# A minibinder against the tryptophan site of MauL

A tryptophan carried on a loop marks this site on the methylamine utilization protein MauL from Hyphomicrobiales. Around it lie valine and isoleucine side chains, several polar groups and an arginine.

Target sequence: MVMQTMLRVLTVSLAFALTSYALPAAADEFEVTIHHVELQDPGLKAKVGDAISFVNHADISHNLYLTYEDGQVETLDTQPPRTTKRTVLKRAGHVVVRCWIHPIIRMEFDVAAK

Starting design, a 74-residue minibinder: DYRRKFREFLRQVRREGGDVFSPEQLRILLEFAEDEEIPERFREFVRFLLRQGGGSPQLKQSAIDIMRYMIELQ

Predicted structure:
């Protein structure tokens, strides 16, 4: 009885330790600022589940969109001056950020798998 | 001049109201997407909107905002 009980406790503890050993990485938060028509790349080392906040410091409106490597497009809609748009990265691969209003805006980064 | 076309279209959109573009308005947007006088980025946006099945209230509002901004550019 006691040896069987202790064996079950040891097995559960080992499984718990293995589960703890495989904990997923914490999600990161990045800030990308917009100055006039330029995105300030902070050196994004992003992964699936991370978030980006686009902060418009310009005096003009923007309308940013992300194009993922698979061709999926995420649009962030109209962004007036001094506002923030946040997105959570859901797809791994190469990402290009552009603006529907200002063609010169372009920022690229890679998103690692989770 | 594409700005005159944008102003005329936006007046119609304002008169009709609604959360999304009507079928007639989507047909006009398709004409804009094929009009080389209209800036390429806006034509690309319209093609995206049409692929989304005519868009959402958010995409309609974005289209309105982009056209208003482009009317005011010099």

The structures and every rise or fall in binding come from computation, with no measurement to confirm them.

The binder meets the target's Trp100 and its surroundings with helices 3 and 4. Each trial mutates the incumbent, the best design so far, and is judged against it.

## The helix 4 face and the Val73 patch

Trial 1 makes Ser62His on helix 4, where the serine hydrogen-bonds to the target's Asn63. Predicted binding is greatly reduced. The variant has no reliable bound structure, but a plausible reading is that an imidazole ring is too bulky for the space the hydroxyl occupies.

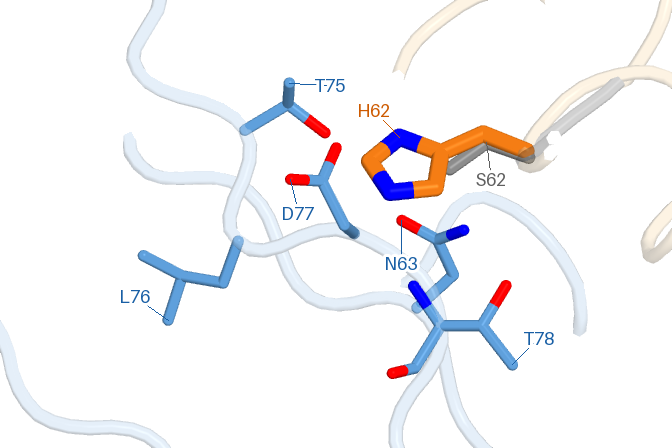
Ser62His overlaid on the incumbent's pose near target Asn63, Asp77 and Thr78, with the old side chain gray, the new one orange and target residues blue. The close-ups each come from a single predicted structure, whose polar contacts are dashed; the text counts only contacts that most of the models share.

In trial 2, Tyr69Lys replaces a helix 4 ring that rests against the target's Ile101. Predicted binding is essentially unchanged, and the incumbent keeps its tyrosine. Lysine also lies against Ile101, so its methylene chain may stand in for the ring in this background.

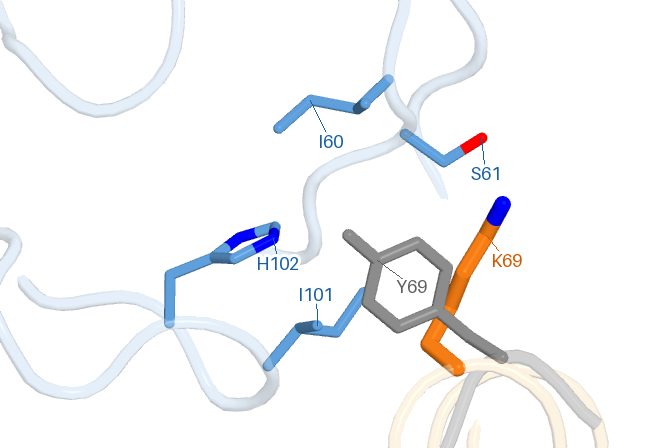
Tyr69Lys beside target Ile60, Ser61, Ile101 and His102.

The binder's Phe48, on helix 3, covers the target's Val73, Thr75 and Trp100, and trial 3 tests Phe48Ile. The mutation reduces predicted binding. Its new contacts are uncertain, though a shorter, branched side chain probably cannot span the patch as a flat ring does.

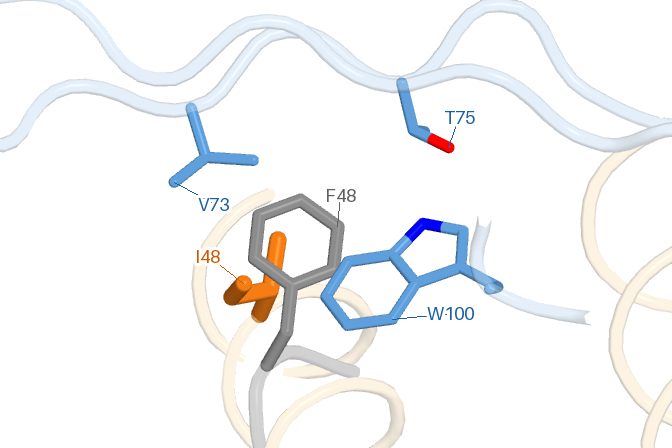
Phe48Ile with target Val73, Thr75 and Trp100.

Trial 4 returns to helix 4 with Asp65Tyr, removing a carboxylate that sits against the target's Thr78 and hydrogen-bonds to it. Predicted binding is sharply reduced, and the binder cannot be placed with confidence. The large ring likely fails to reproduce that short polar link.

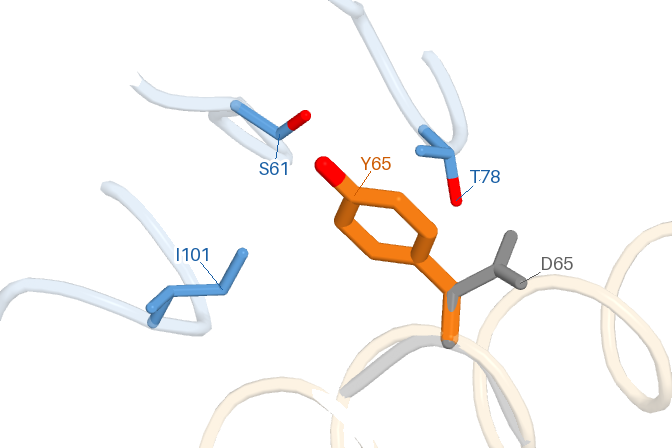
Asp65Tyr overlaid on the incumbent's pose near target Ser61, Thr78 and Ile101.

## The target loop from Trp100 to Pro103

Trial 5 makes Arg41Asn on helix 3. The arginine hydrogen-bonds to the backbone of the target's Cys99, leans on Trp100 and Pro103, and lies close to the target's Arg98. Predicted binding is improved, and this variant becomes the incumbent. Asn41 keeps the Pro103 contact and hydrogen-bonds to the Trp100 backbone. The neutral amide probably relieves repulsion between the two arginines while still offering the main chain a partner.

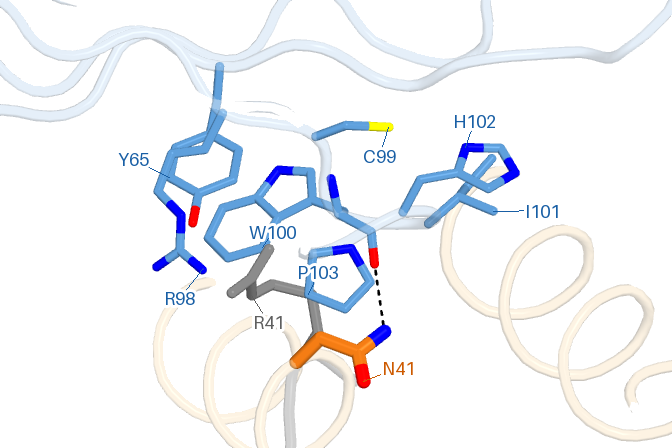
Arg41Asn with target Arg98, Cys99, Trp100 and Pro103.

With Asn41 in place, trial 6 repeats Tyr69Lys, again replacing the ring that meets the target's Ile101. Here predicted binding is greatly reduced. The lysine touches target Ser61 and Ile101, while the binder's Glu44 gains contact with Trp100 and its Ser62 a hydrogen bond to Asp77. These contacts do not explain the loss, but the result shows that a mutation tolerated in one background needs checking in the next.

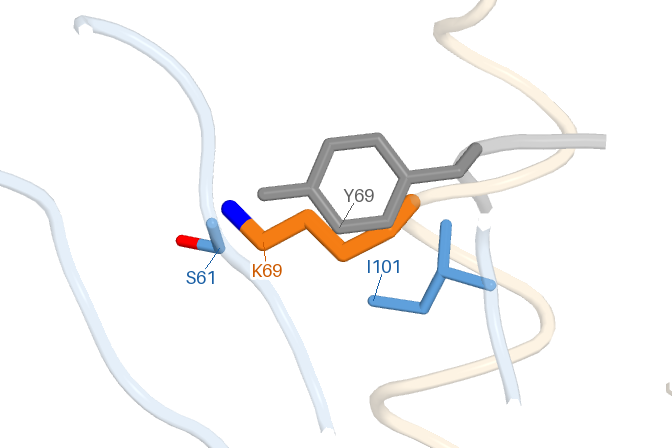
Tyr69Lys beside target Ser61 and Ile101.

## Helix 3 across Trp100

Trial 7 puts Phe48His where the phenyl ring meets the target's Val73, Thr75 and Trp100. This leaves predicted binding about the same, so phenylalanine stays. Histidine retains Val73 and Trp100 but loses Thr75, suggesting that a flat ring against the first two matters more than reaching the threonine.

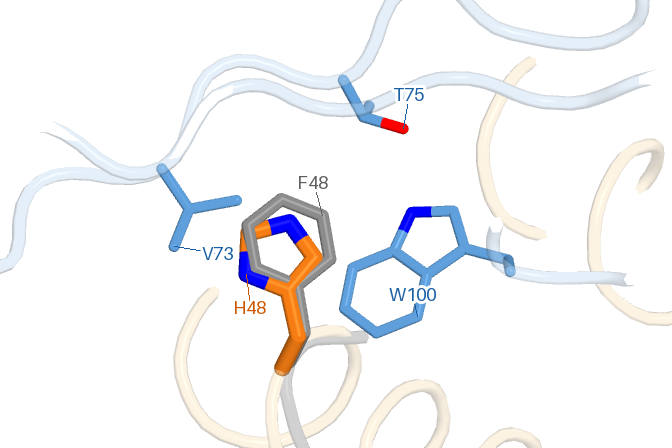
Phe48His with target Val73, Thr75 and Trp100.

Trial 8 combines Phe45Met + Phe48Leu. Both binder rings lie against the target's Trp100, with Phe48 extending to Val73 and Thr75. The pair strongly reduces predicted binding, and no dependable pose emerges. Both replacements are hydrophobic, so the surface may need aromatic shape as well, although the loss cannot be assigned to either mutation alone.

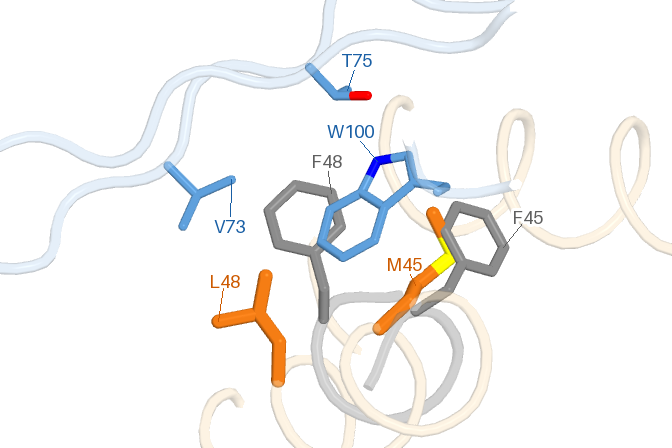
Phe45Met + Phe48Leu with target Val73, Thr75 and Trp100.

The binder's Glu44 forms a salt bridge with the target's Arg98, and trial 9 tests Glu44Trp. Predicted binding is much reduced. The bound arrangement is uncertain, but an indole cannot supply the negative charge, and its bulk may be hard to fit beside the target's own tryptophan.

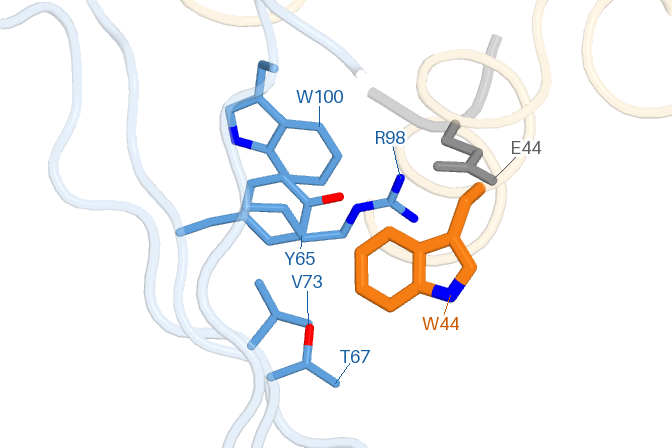
Glu44Trp among target Tyr65, Val73, Arg98 and Trp100.

## The contact with Thr78

Trial 10 applies Asp65Thr to the binder aspartate that hydrogen-bonds to the target's Thr78. A large reduction in predicted binding follows, with no trustworthy model of the complex. Threonine can form hydrogen bonds, but it may lack the reach or charge that this one needs.

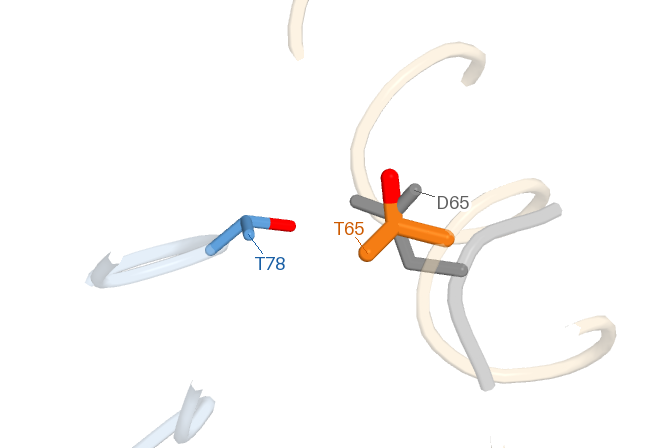
Asp65Thr overlaid on the incumbent's pose beside target Thr78.

Trial 11 changes the same partner of Thr78 through Asp65Pro. Predicted binding is again greatly reduced, and the pose is unresolved. Proline has no side-chain hydrogen-bonding group and lacks the backbone NH used within a helix, so it may both remove the contact and distort helix 4.

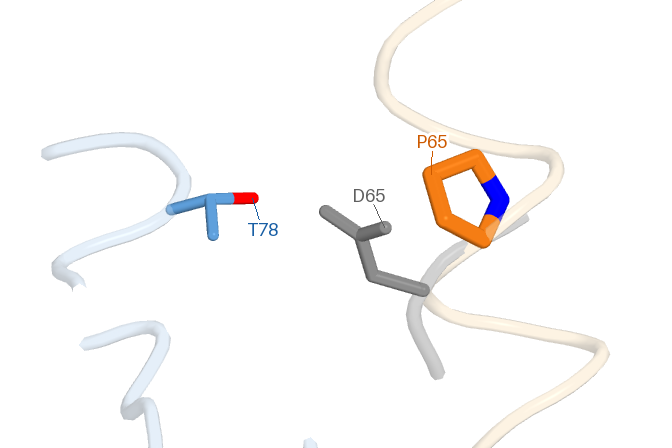
Asp65Pro beside target Thr78.

## The rings over Trp100 and Ile101

In trial 12, Phe45Val + Tyr69Ser replaces the binder rings that rest on the target's Trp100 and Ile101, respectively. Together they reduce predicted binding by a wide margin. Each smaller residue still touches its old partner, but probably buries less of it. The trial does not separate their effects.

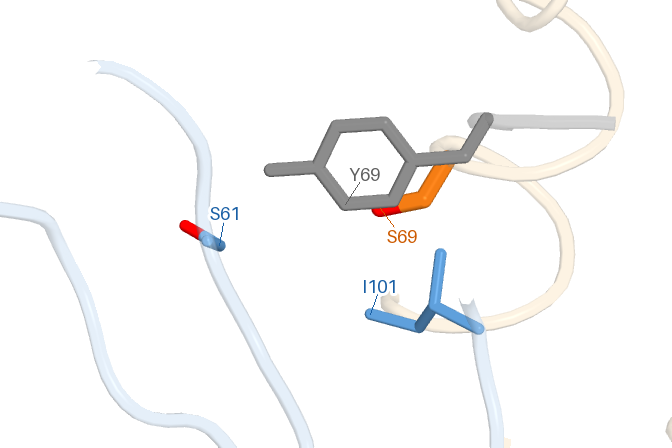
Tyr69Ser, one mutation of the pair, beside target Ser61 and Ile101.

Trial 13 tests Phe45Trp alone, enlarging a ring that sits against the target's Trp100. Predicted binding is severely reduced. Without a reliable pose the cause is unclear, but the space may suit a phenyl ring too closely to admit an indole.

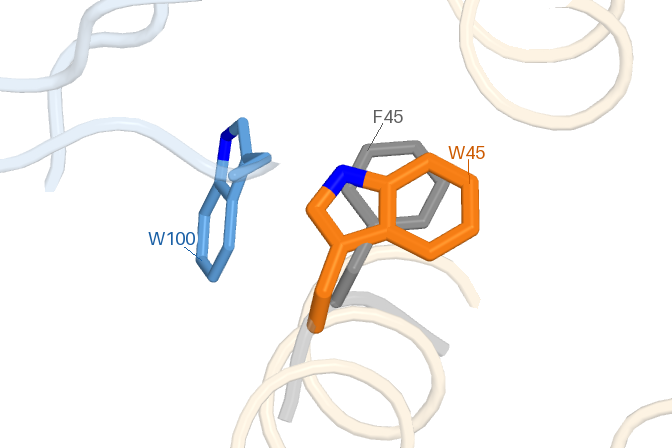
Phe45Trp overlaid on the incumbent's pose beside target Trp100.

## Helix 4 along Asn63 and Ile101

Trial 14 makes Ser62Gln at the binder's hydrogen bond to target Asn63. Predicted binding is reduced. Glutamine hydrogen-bonds to the target's Asn63 and Thr75 and lies against Asn63 and Asp77. The binder's Asn41 also gains contacts with the Cys99 backbone and Trp100, and its Ile66 with Asn63. The added contacts do not account for the result, though glutamine and histidine together suggest that position 62 prefers a small side chain.

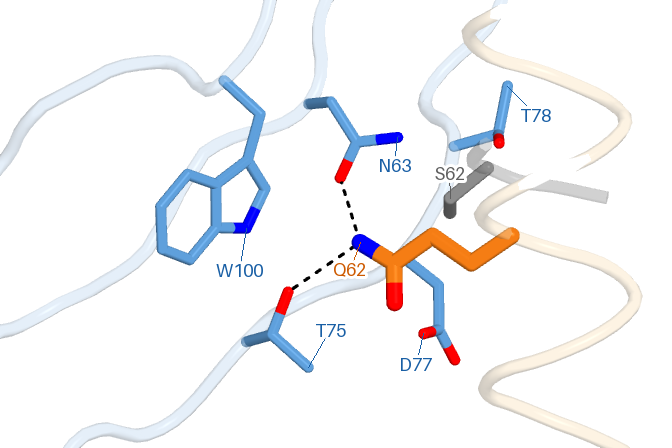
Ser62Gln with target Asn63, Thr75 and Asp77.

Trial 15 introduces Met70Phe at a helix 4 position with no consistent target contact. The mutation improves predicted binding and joins Asn41 in the incumbent. Phe70 only grazes the target's Ile101, which is little to explain the gain. The stiffer ring may extend the hydrophobic face or steady the binder's own packing.

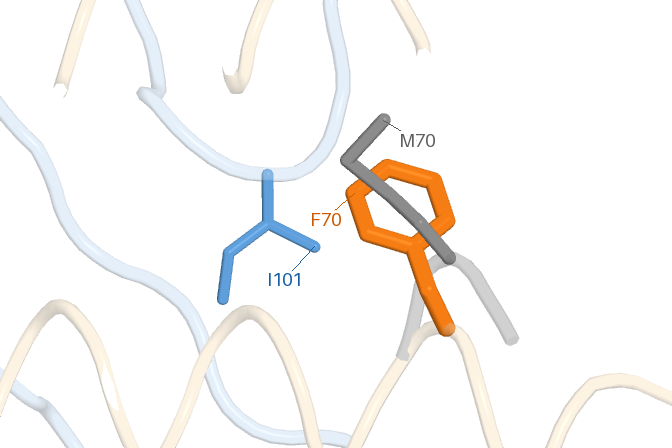
Met70Phe beside target Ile101.

## The strands bearing Val73 and Arg98

In trial 16, Phe48Ala trims to a methyl group the binder side chain that covers target Val73, Thr75 and Trp100. Predicted binding is greatly reduced, and no convincing complex forms in the model. Alanine presumably leaves the patch uncovered, consistent with the milder loss for the larger isoleucine in an earlier background.

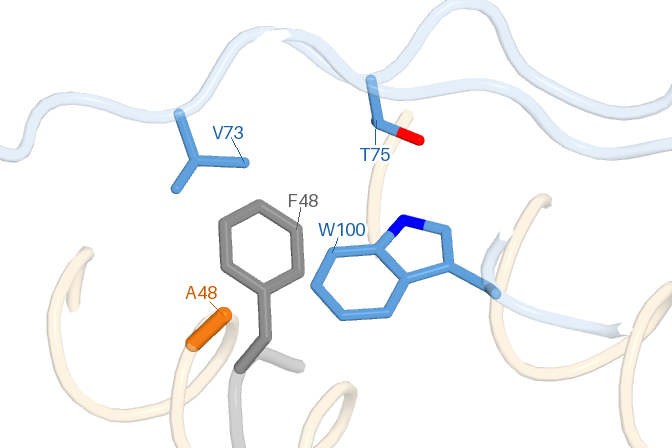
Phe48Ala with target Val73, Thr75 and Trp100.

Trial 17 pairs Phe48Tyr + Asp65Ser, changing the ring over that patch and the aspartate bonded to the target's Thr78. The result is strongly reduced predicted binding. Tyr48 keeps the phenylalanine's partners, whereas Ser65 has no lasting target contact. Elsewhere, binder Asn41 gains contact with Pro103 and binder Glu44 a salt bridge to Arg98. Loss of the Thr78 bond is the likelier cause, given the other Asp65 variants, but a cost from the tyrosine hydroxyl cannot be excluded.

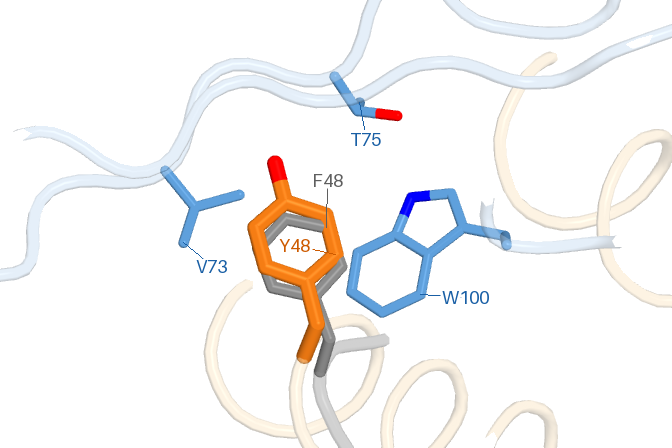
Phe48Tyr, one mutation of the pair, with target Val73, Thr75 and Trp100.

Trial 18 tests Glu44Phe. In this incumbent, the glutamate only brushes the target's Tyr65, Arg98 and Trp100. Predicted binding is reduced, even though the new ring settles against Trp100. Taken with Glu44Trp, this suggests that a negative charge near Arg98 is worth more than added aromatic surface.

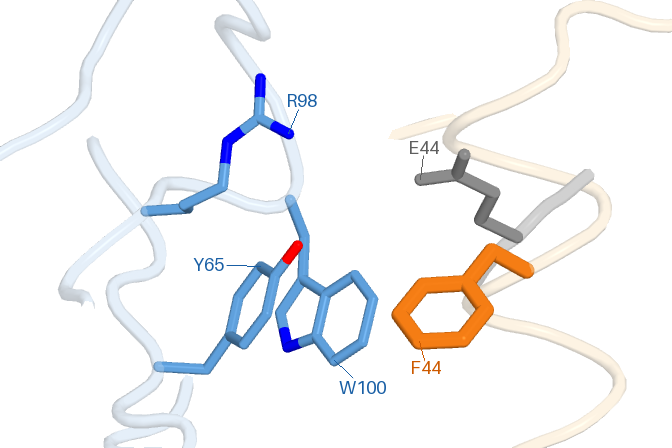
Glu44Phe with target Tyr65, Arg98 and Trp100.

## The rim at Asp77 and Ile60

Trial 19 combines Gln58Ser + Leu73His. The binder's Gln58, on helix 4, lies against the target's Asp77, while its Leu73, in a loop, makes no regular target contact. Predicted binding is improved, and both mutations are kept. Ser58 lightly touches Asp77, and His73 just reaches the target's Ile60. The binder's Glu44 regains its salt bridge to Arg98, and its Asn41 gains contact with Pro103 while trading backbone hydrogen bonds at Trp100 and Ile101 for one at Cys99. The benefit may come from a small reseating of the binder, and neither mutation can be credited alone.

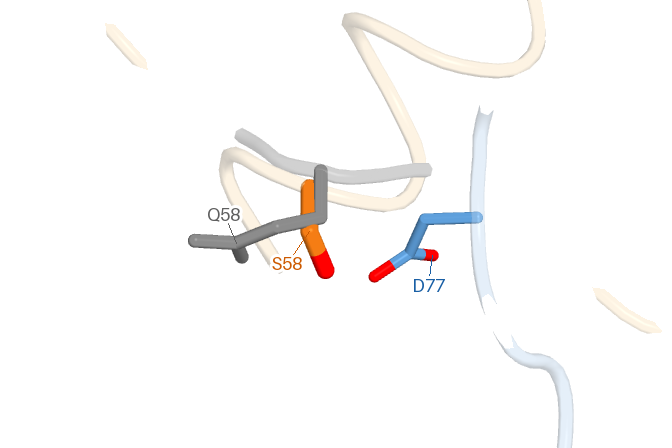
Gln58Ser, one mutation of the pair, beside target Asp77.

## The whole interface

The best design of the series carries Arg41Asn + Gln58Ser + Met70Phe + Leu73His. Its predicted binding is greatly improved over the start, and its interface is modelled with confidence.

Final sequence: DYRRKFREFLRQVRREGGDVFSPEQLRILLEFAEDEEIPENFREFVRFLLRQGGGSPSLKQSAIDIMRYFIEHQ

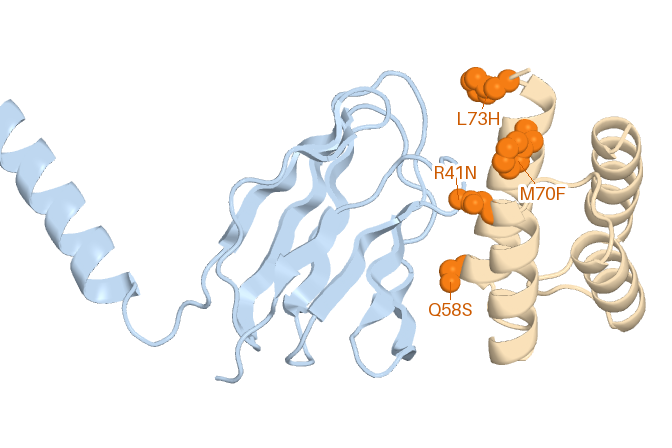
The final complex, with the target pale blue, the binder pale orange and side chains that differ from the start as orange spheres.

On helix 3, the predictions favor flat rings against the target's Trp100: phenylalanine at binder position 45, and phenylalanine or histidine at 48, which also covers Val73. Near the target's Arg98, they favor a neutral asparagine at 41 to bond with the backbone and a glutamate at 44 to pair with the charge.

On helix 4, they favor a small serine at 62 for the target's Asn63 and an aspartate at 65 for its Thr78. The binder's Ile66, Tyr69 and Phe70 gather on target Ile101, and Tyr69 also hydrogen-bonds to His102. At the rim, binder Ser58 and His73 are supported only as a pair.

The predictions argue against a positive charge at binder position 41, aromatic residues at 44, tryptophan at 45, aliphatic residues at 48, larger side chains at 62 and giving up the aspartate at 65. Once Asn41 is present, they also disfavor lysine in place of the ring at 69.